# Changing an antibody Fv against the transcriptional repressor IclR

Target, IclR from Pseudomonadota: MATTPIPAKRGRKPAAATAQQAGGQVQSLTRGLKLLEWIAESHSSVALTELAQQAGLPNSTTHRLLTTMQQLGFVRQVGELGHWAVGAHAFVVGSSFLQAAICWPLSTRSCAS

Starting Fv, numbered sequentially along each chain: VH: QVQLLESGAVLARPGTSVKISCKASGFTFIPKSFHWVKQRPGQGLEWIGGNNKNTGTLMYDPKFQGRVTITADTSTSTVFMELSSLRSEDTAVYYCARLYQDTIAYWGQGTLVTVSS VL: DIQMTQSPSSLSASVGDRVTITCKASQDIDGDLSWYQQKPEKAPKSLIYYAEALRDGVPSRFSGSGSGTDYTLTISSLQPEDFATYYCLQDDSTPYTFGGGTKVEIK

Backbone model:
Amino acid sequence: MATTPIPAKRGRKPAAATAQQAGGQVQSLTRGLKLLEWIAESHSSVALTELAQQAGLPNSTTHRLLTTMQQLGFVRQVGELGHWAVGAHAFVVGSSFLQAAICWPLSTRSCAS
Amino acid sequence: QVQLLESGAVLARPGTSVKISCKASGFTFIPKSFHWVKQRPGQGLEWIGGNNKNTGTLMYDPKFQGRVTITADTSTSTVFMELSSLRSEDTAVYYCARLYQDTIAYWGQGTLVTVSS
Amino acid sequence: DIQMTQSPSSLSASVGDRVTITCKASQDIDGDLSWYQQKPEKAPKSLIYYAEALRDGVPSRFSGSGSGTDYTLTISSLQPEDFATYYCLQDDSTPYTFGGGTKVEIK
């Protein structure tokens, strides 16, 4: 699935059945994190319909996930069409890893590891 | 803010053509984001055509029997709709509309086309 | 083609009333439904998109809900400026289709 061309929109089929949530995985969290990763990989803003097609989700479901992430600062709307880009809070959260492991990439300060 | 300014009212004879313009006032002109909508006097809204939001393909409602052509001029930030072989039932207000988040969000003021014999 | 059956075609209500307007699609449209308000001699105004999302600047008394084939616009407490005609639109598949409209009138 990950190596194929972006498939036709699959949002017209029932989403992953409610029975799959009985396995303890929180599907909405997985979907949201995948959407964030796909936006980041685009290196630019991404249309909602493109994200929905890539995720195999309805446009309305994808929009709901994105607005939840937007409320938390992980994504933002940009441009005159309201496309989606990574939000500043994703950088803030990710910077915690840099303090633990390596120097900030944009800093000229040297670090001893 | 996107603003859509349509051309003025038109009085036309049956069998002729009309070309309506919709000038976008904004920063970036995106021709595939425009759709056209018809409203007959005292009637509801009817979609005419625009680019399918999932495929990007320009589509027209078959009810117009191939009489509609949508074009754009990027140098003037203007979208056009031409309707040919005018009939009395083509008397209507014609709106241009523009997407935001892949749904119709912004509307022009409408262009009244009156077809009279 | 997807037919959108909007009901009622008209209704009378008083300021402060709760108003409910429904749209039923002839097939599943996966939440690809928008609601518009139109006042006489004015262009339509977008209220709701993706069934439930409120456009910026639209008062919170407006809400949308639904899935599959059945969708609802609700005005929780009708105001004088809300007397207008309301339309749903499906944009799931071409040709895109509007409901027939609901005229909301003062009682």

All structures and binding effects here were computed and would need experiments to confirm them.

## Heavy-chain Gly26 to Thr

Changing Gly26 to Thr in CDR-H1 gave higher predicted affinity. Glycine had only grazed the target's loop residue Glu80, whereas threonine packed against it. The added side-chain surface probably explained the gain, although light-chain Asp30 stopped packing on target Arg12. This mutant became the parent.

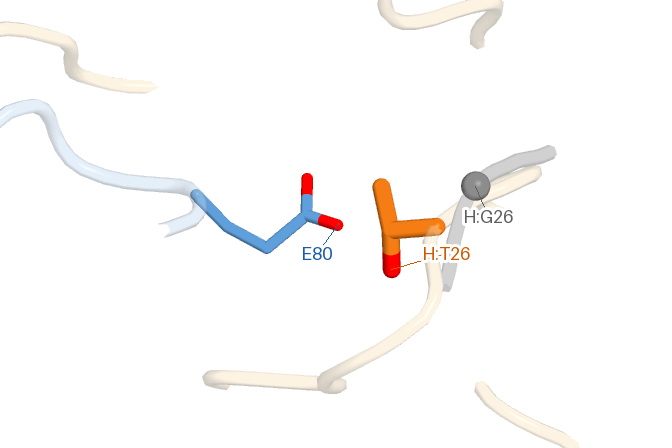
Heavy-chain Gly26 to Thr beside target Glu80, with the old side chain gray, the new one orange and target residues blue. These views use one predicted model apiece and draw its polar contacts as dashes; the text goes by what most predictions agree on, which may be fewer bonds.

## Light-chain Asp30 to Gly and Glu52 to Ser

With Asp30 to Gly in CDR-L1 and Glu52 to Ser in CDR-L2, the modelled interface deteriorated. Position 30 lost its backbone hydrogen bond to target Ser60, and serine could not replace the salt bridge from Glu52 to target Arg64. Removing two acids near basic target residues was plausibly costly, but their effects were not separated. The parent was kept.

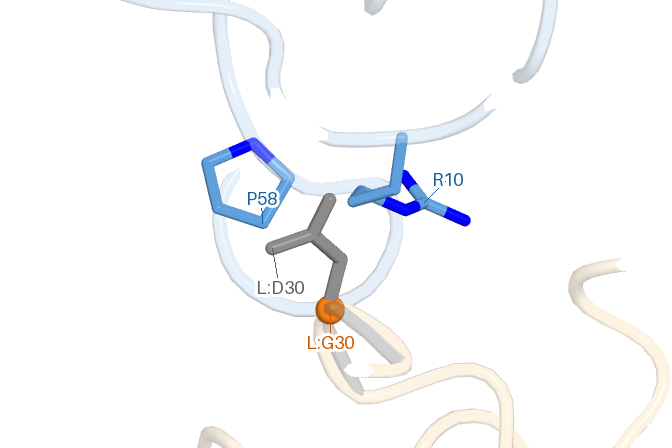
Light-chain Asp30 to Gly near target Arg10 and Pro58, with the old binder laid onto the new pose.

## Heavy-chain Ile30 to Thr and Asp102 to Asn

Ile30 to Thr in CDR-H1 and Asp102 to Asn in CDR-H3 together produced a predicted gain. Threonine still packed on target Leu81. Asparagine kept the hydrogen bond to the target's Leu48 backbone and the packing on Thr49, but lost aspartate's hydrogen bonds to Thr49. Heavy-chain Tyr100 gained a hydrogen bond to target Gln77.

A neutral amide may have been cheaper to bury than a charge, though neither change could be credited alone. Both were carried forward.

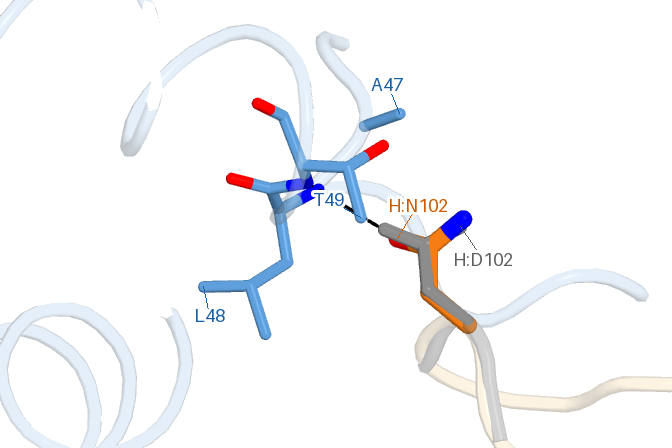
Heavy-chain Asp102 to Asn near target Ala47, Leu48 and Thr49, with the old binder laid onto the new pose.

## Heavy-chain Asn102 to Gln

Lengthening this CDR-H3 side chain, Asn102 to Gln, left predicted affinity about the same. Glutamine also bonded to the target's Leu48 backbone and packed on Thr49, suggesting room for either amide. Asparagine was retained.

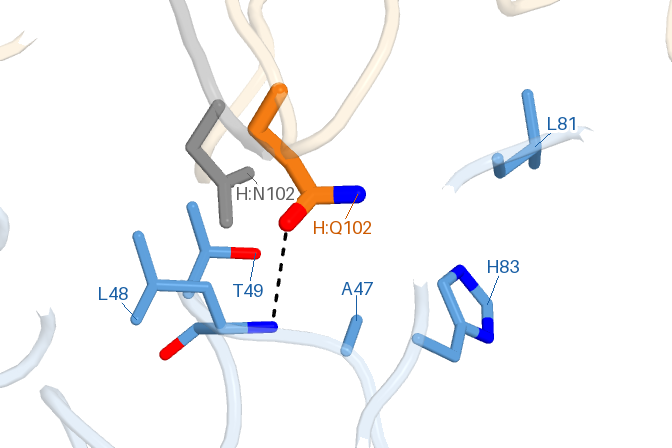
Heavy-chain Asn102 to Gln near target Leu48, Thr49 and Leu81.

## Light-chain Tyr50 to Ala and Ser93 to Ala

The mutant combining Tyr50 to Ala in CDR-L2 with Ser93 to Ala in CDR-L3 was predicted to bind far more weakly, and could not be placed reliably on the target. Tyr50 had covered target Leu48, Asn59, Ser60 and His63, a helical surface too broad for a methyl group. Ser93 had made no lasting contact, so loss of the ring was the likelier cause. Both changes were dropped.

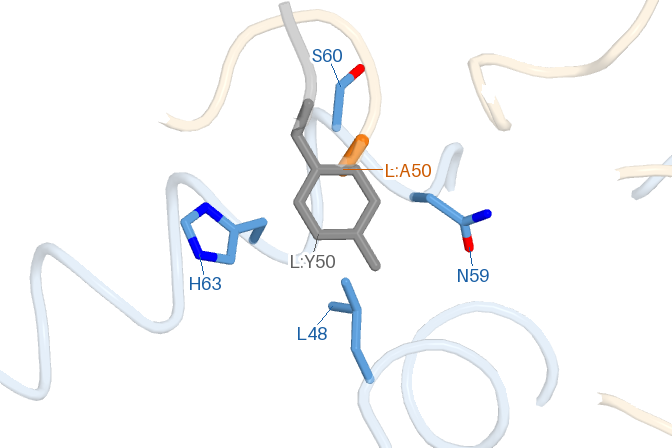
Light-chain Tyr50 to Ala with target Leu48, Asn59, Ser60 and His63.

## Light-chain Asp92 to Tyr

Asp92 to Tyr in CDR-L3 caused a large predicted loss. Neither residue held a steady contact with the target, so local contacts did not explain it. Elsewhere, heavy-chain Lys53, Tyr100 and Asn102 lost hydrogen bonds to target Thr49, Gln77 and Leu48, respectively, hinting at a shifted fit. The parent stood.

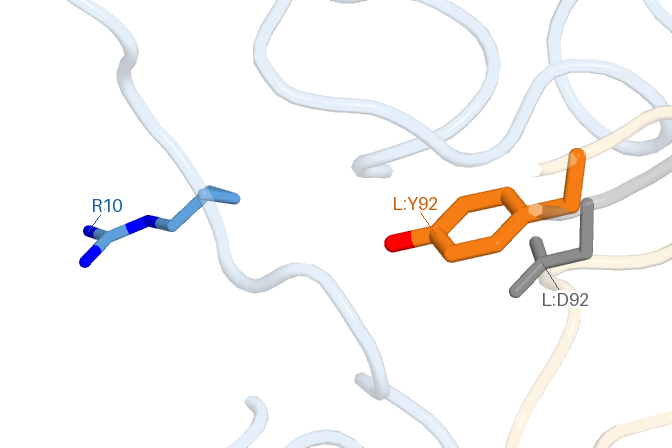
Light-chain Asp92 to Tyr near target Arg10.

## Heavy-chain Lys53 to Leu and Tyr100 to Ser

Pairing Lys53 to Leu in CDR-H2 with Tyr100 to Ser in CDR-H3 was computed to be strongly unfavorable, and no dependable pose emerged. Lys53 had packed on target Thr49 and formed a backbone hydrogen bond with it. Tyr100 had lain against target Glu80, Leu81 and Gly82 while bonding to Gln77. Serine kept a hydroxyl but lacked the ring's surface and reach, although the leucine may also have contributed. Neither was kept.

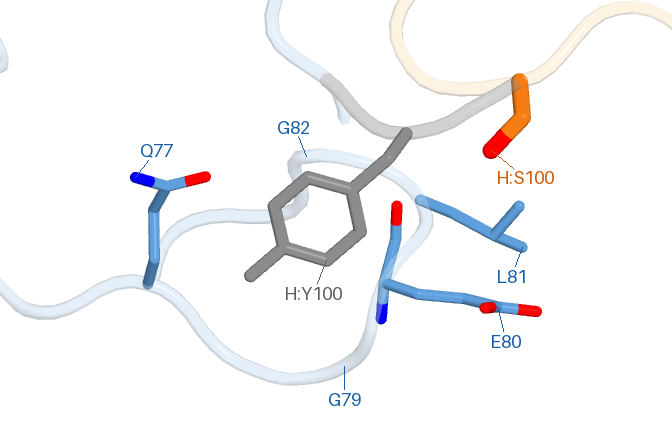
Heavy-chain Tyr100 to Ser with target Gln77, Glu80, Leu81 and Gly82.

## Heavy-chain Gln101 to Leu and light-chain Asp92 to Gln

Predicted affinity was much lower after Gln101 to Leu in CDR-H3 and Asp92 to Gln in CDR-L3, and the binding arrangement became uncertain. Gln101 had hydrogen-bonded to target Gln77, packed on Gln77 and Gly82, and paired backbones with Leu81. Leucine's side chain cannot hydrogen-bond, which offered one explanation. Yet replacing Asp92 alone had already carried a predicted cost, so blame could not be assigned. The pair was discarded.

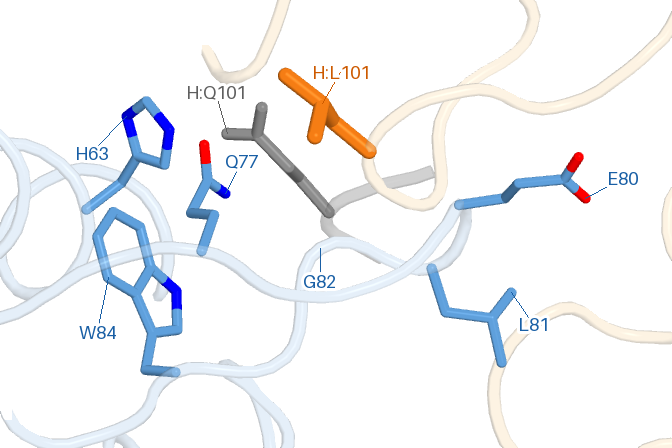
Heavy-chain Gln101 to Leu near target His63, Gln77, Leu81 and Trp84.

## Heavy-chain Asn52 to Asp

Asn52 to Asp in CDR-H2 was computed to be roughly neutral. Neither side chain engaged the target consistently, so the new charge apparently found no partner. The parent stayed unchanged.

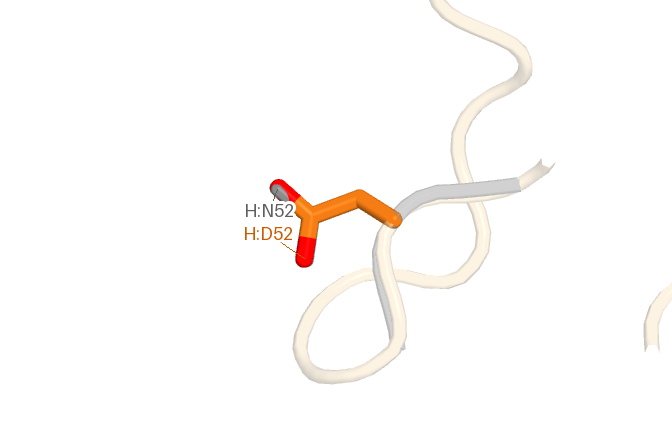
Heavy-chain Asn52 to Asp, with no target residue close enough to be drawn.

## Heavy-chain Tyr100 to Gln and light-chain Tyr50 to Thr

With Tyr100 to Gln in CDR-H3 and Tyr50 to Thr in CDR-L2, the modelled interface deteriorated sharply and had no trustworthy pose. The rings had covered the target's Glu80 to Gly82 loop and the helical patch around its His63. Both replacements could hydrogen-bond, but neither offered a broad, flat face, which these surfaces probably needed. The tyrosines were retained.

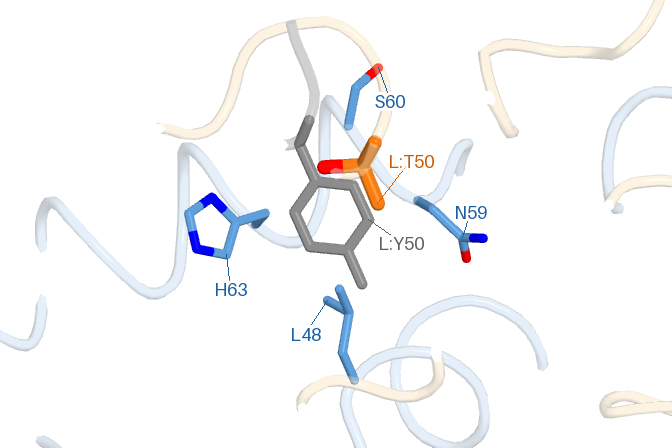
Light-chain Tyr50 to Thr with target Leu48, Asn59, Ser60 and His63.

## Heavy-chain Phe27 to Arg and light-chain Asp30 to Glu

The mutant carrying Phe27 to Arg in CDR-H1 and Asp30 to Glu in CDR-L1 was predicted to bind more tightly. Arg27 kept the backbone hydrogen bond to target Glu80, but lost phenylalanine's packing and formed no salt bridge. Glu30 preserved the contacts with target Pro58 and Ser60 and added a salt bridge to Arg12, presumably through its longer reach. That bridge was an attractive explanation, but the changes were made together. This mutant became the parent.

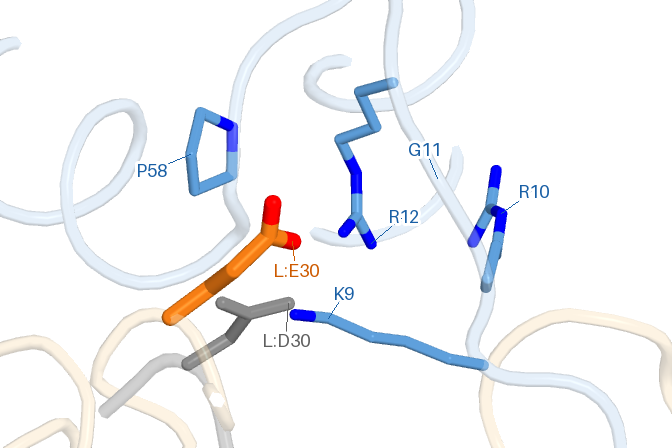
Light-chain Asp30 to Glu near target Lys9, Arg10, Arg12 and Pro58.

## Heavy-chain Asn52 to Asp and light-chain Tyr49 to Phe

Combining Asn52 to Asp in CDR-H2 with the framework change Tyr49 to Phe made little difference to predicted affinity. Asp52 again had no steady partner, and Phe49 packed on target His63 as tyrosine had, suggesting that the hydroxyl was dispensable. Neither change was adopted.

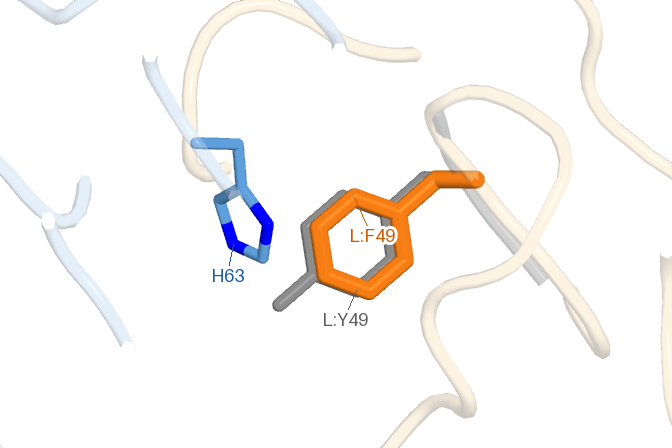
Light-chain Tyr49 to Phe beside target His63.

## Heavy-chain Arg27 to Phe and Asn54 to Asp

A predicted loss followed Arg27 to Phe in CDR-H1 and Asn54 to Asp in CDR-H2. Both positions kept their hydrogen bonds, to target Glu80 and Asn59, respectively. However, heavy-chain Lys53 lost its hold on target Thr49, and heavy-chain Asn102 lost its bond to target Leu48. Either change might have disturbed the fit. The parent was kept.

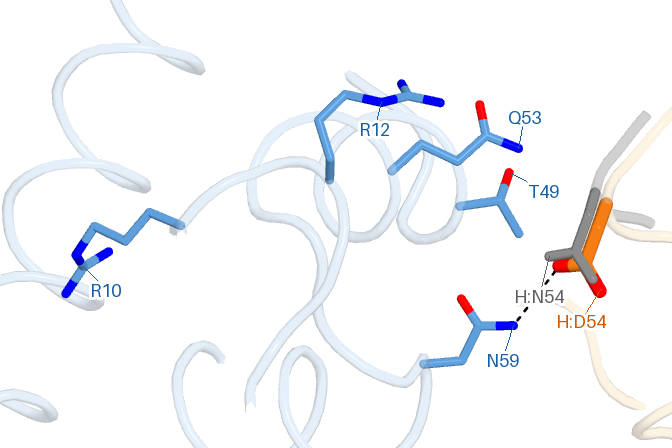
Heavy-chain Asn54 to Asp near target Arg12, Thr49, Gln53 and Asn59.

## Heavy-chain Leu99 to Asp and light-chain Asp92 to Tyr

Leu99 to Asp in CDR-H3, together with Asp92 to Tyr in CDR-L3, gave much lower predicted affinity. Position 99 only brushed target Glu80 and Leu81 before and after, while position 92 lost a faint contact with target Arg10. Heavy-chain Arg27 and Thr28 lost their backbone hydrogen bonds to Glu80. Placing an acid near that glutamate may have unsettled the loops, but its effect was not isolated. Both changes were dropped.

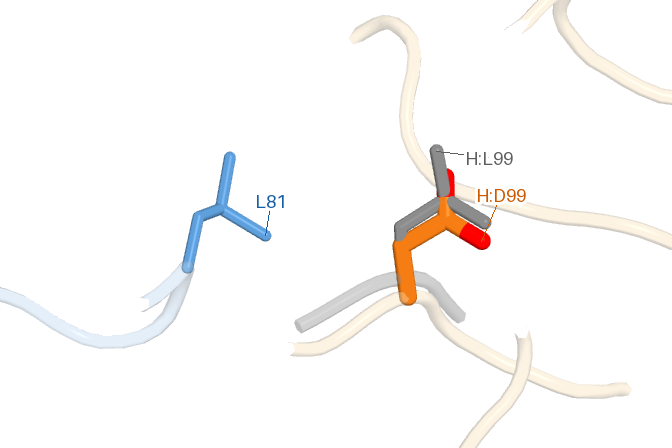
Heavy-chain Leu99 to Asp near target Leu81.

## Light-chain Tyr49 to Phe and Asp92 to Tyr

Framework Tyr49 to Phe with CDR-L3 Asp92 to Tyr left the modelled interface about as favorable as the parent's. Phe49 still packed on target His63, and Tyr92 again found no stable partner. The contacts did not explain why Tyr92 was tolerated here, and its effect seemed to depend on the surrounding sequence. The parent was retained.

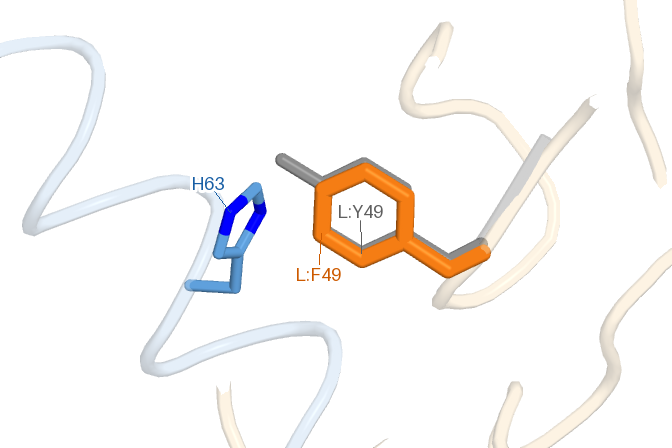
Light-chain Tyr49 to Phe next to target His63.

## The resulting design

The best design carried heavy-chain Gly26 to Thr, Phe27 to Arg, Ile30 to Thr and Asp102 to Asn, plus light-chain Asp30 to Glu. It was predicted to bind far more tightly than the starting Fv, with a confidently modelled interface.

Its sequence was: VH: QVQLLESGAVLARPGTSVKISCKASTRTFTPKSFHWVKQRPGQGLEWIGGNNKNTGTLMYDPKFQGRVTITADTSTSTVFMELSSLRSEDTAVYYCARLYQNTIAYWGQGTLVTVSS VL: DIQMTQSPSSLSASVGDRVTITCKASQDIEGDLSWYQQKPEKAPKSLIYYAEALRDGVPSRFSGSGSGTDYTLTISSLQPEDFATYYCLQDDSTPYTFGGGTKVEIK

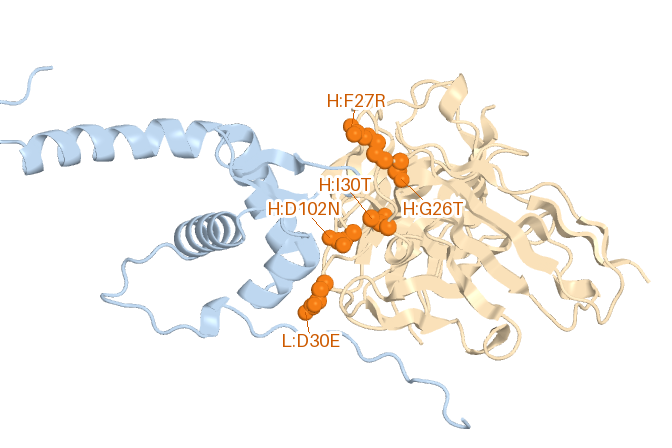
The final complex, with the target pale blue, the binder pale orange and side chains that differ from the start as orange spheres.

## What the predictions favored against IclR

At the target's Glu80 to Gly82 loop and neighboring Gln77, the predictions favored an aromatic ring at heavy-chain 100 and a hydrogen-bonding amide at 101. Threonine at heavy-chain 26 added packing, beside backbone hydrogen bonds from positions 27 and 28.

On the target's helices, they favored tyrosine at light-chain 50 and accepted either tyrosine or phenylalanine at 49. Target Leu48 and Thr49 suited a neutral amide at heavy-chain 102, with heavy-chain Lys53 alongside. Glutamates at light-chain 30 and 52 complemented target Arg12 and Arg64.

The predictions argued against shrinking heavy-chain Tyr100 or light-chain Tyr50, removing both of those light-chain acids, making heavy-chain 101 nonpolar, or adding an acid at heavy-chain 54 or 99, although all these lessons came from paired changes. Light-chain Asp92 was safest left alone, since no replacement brought a predicted gain.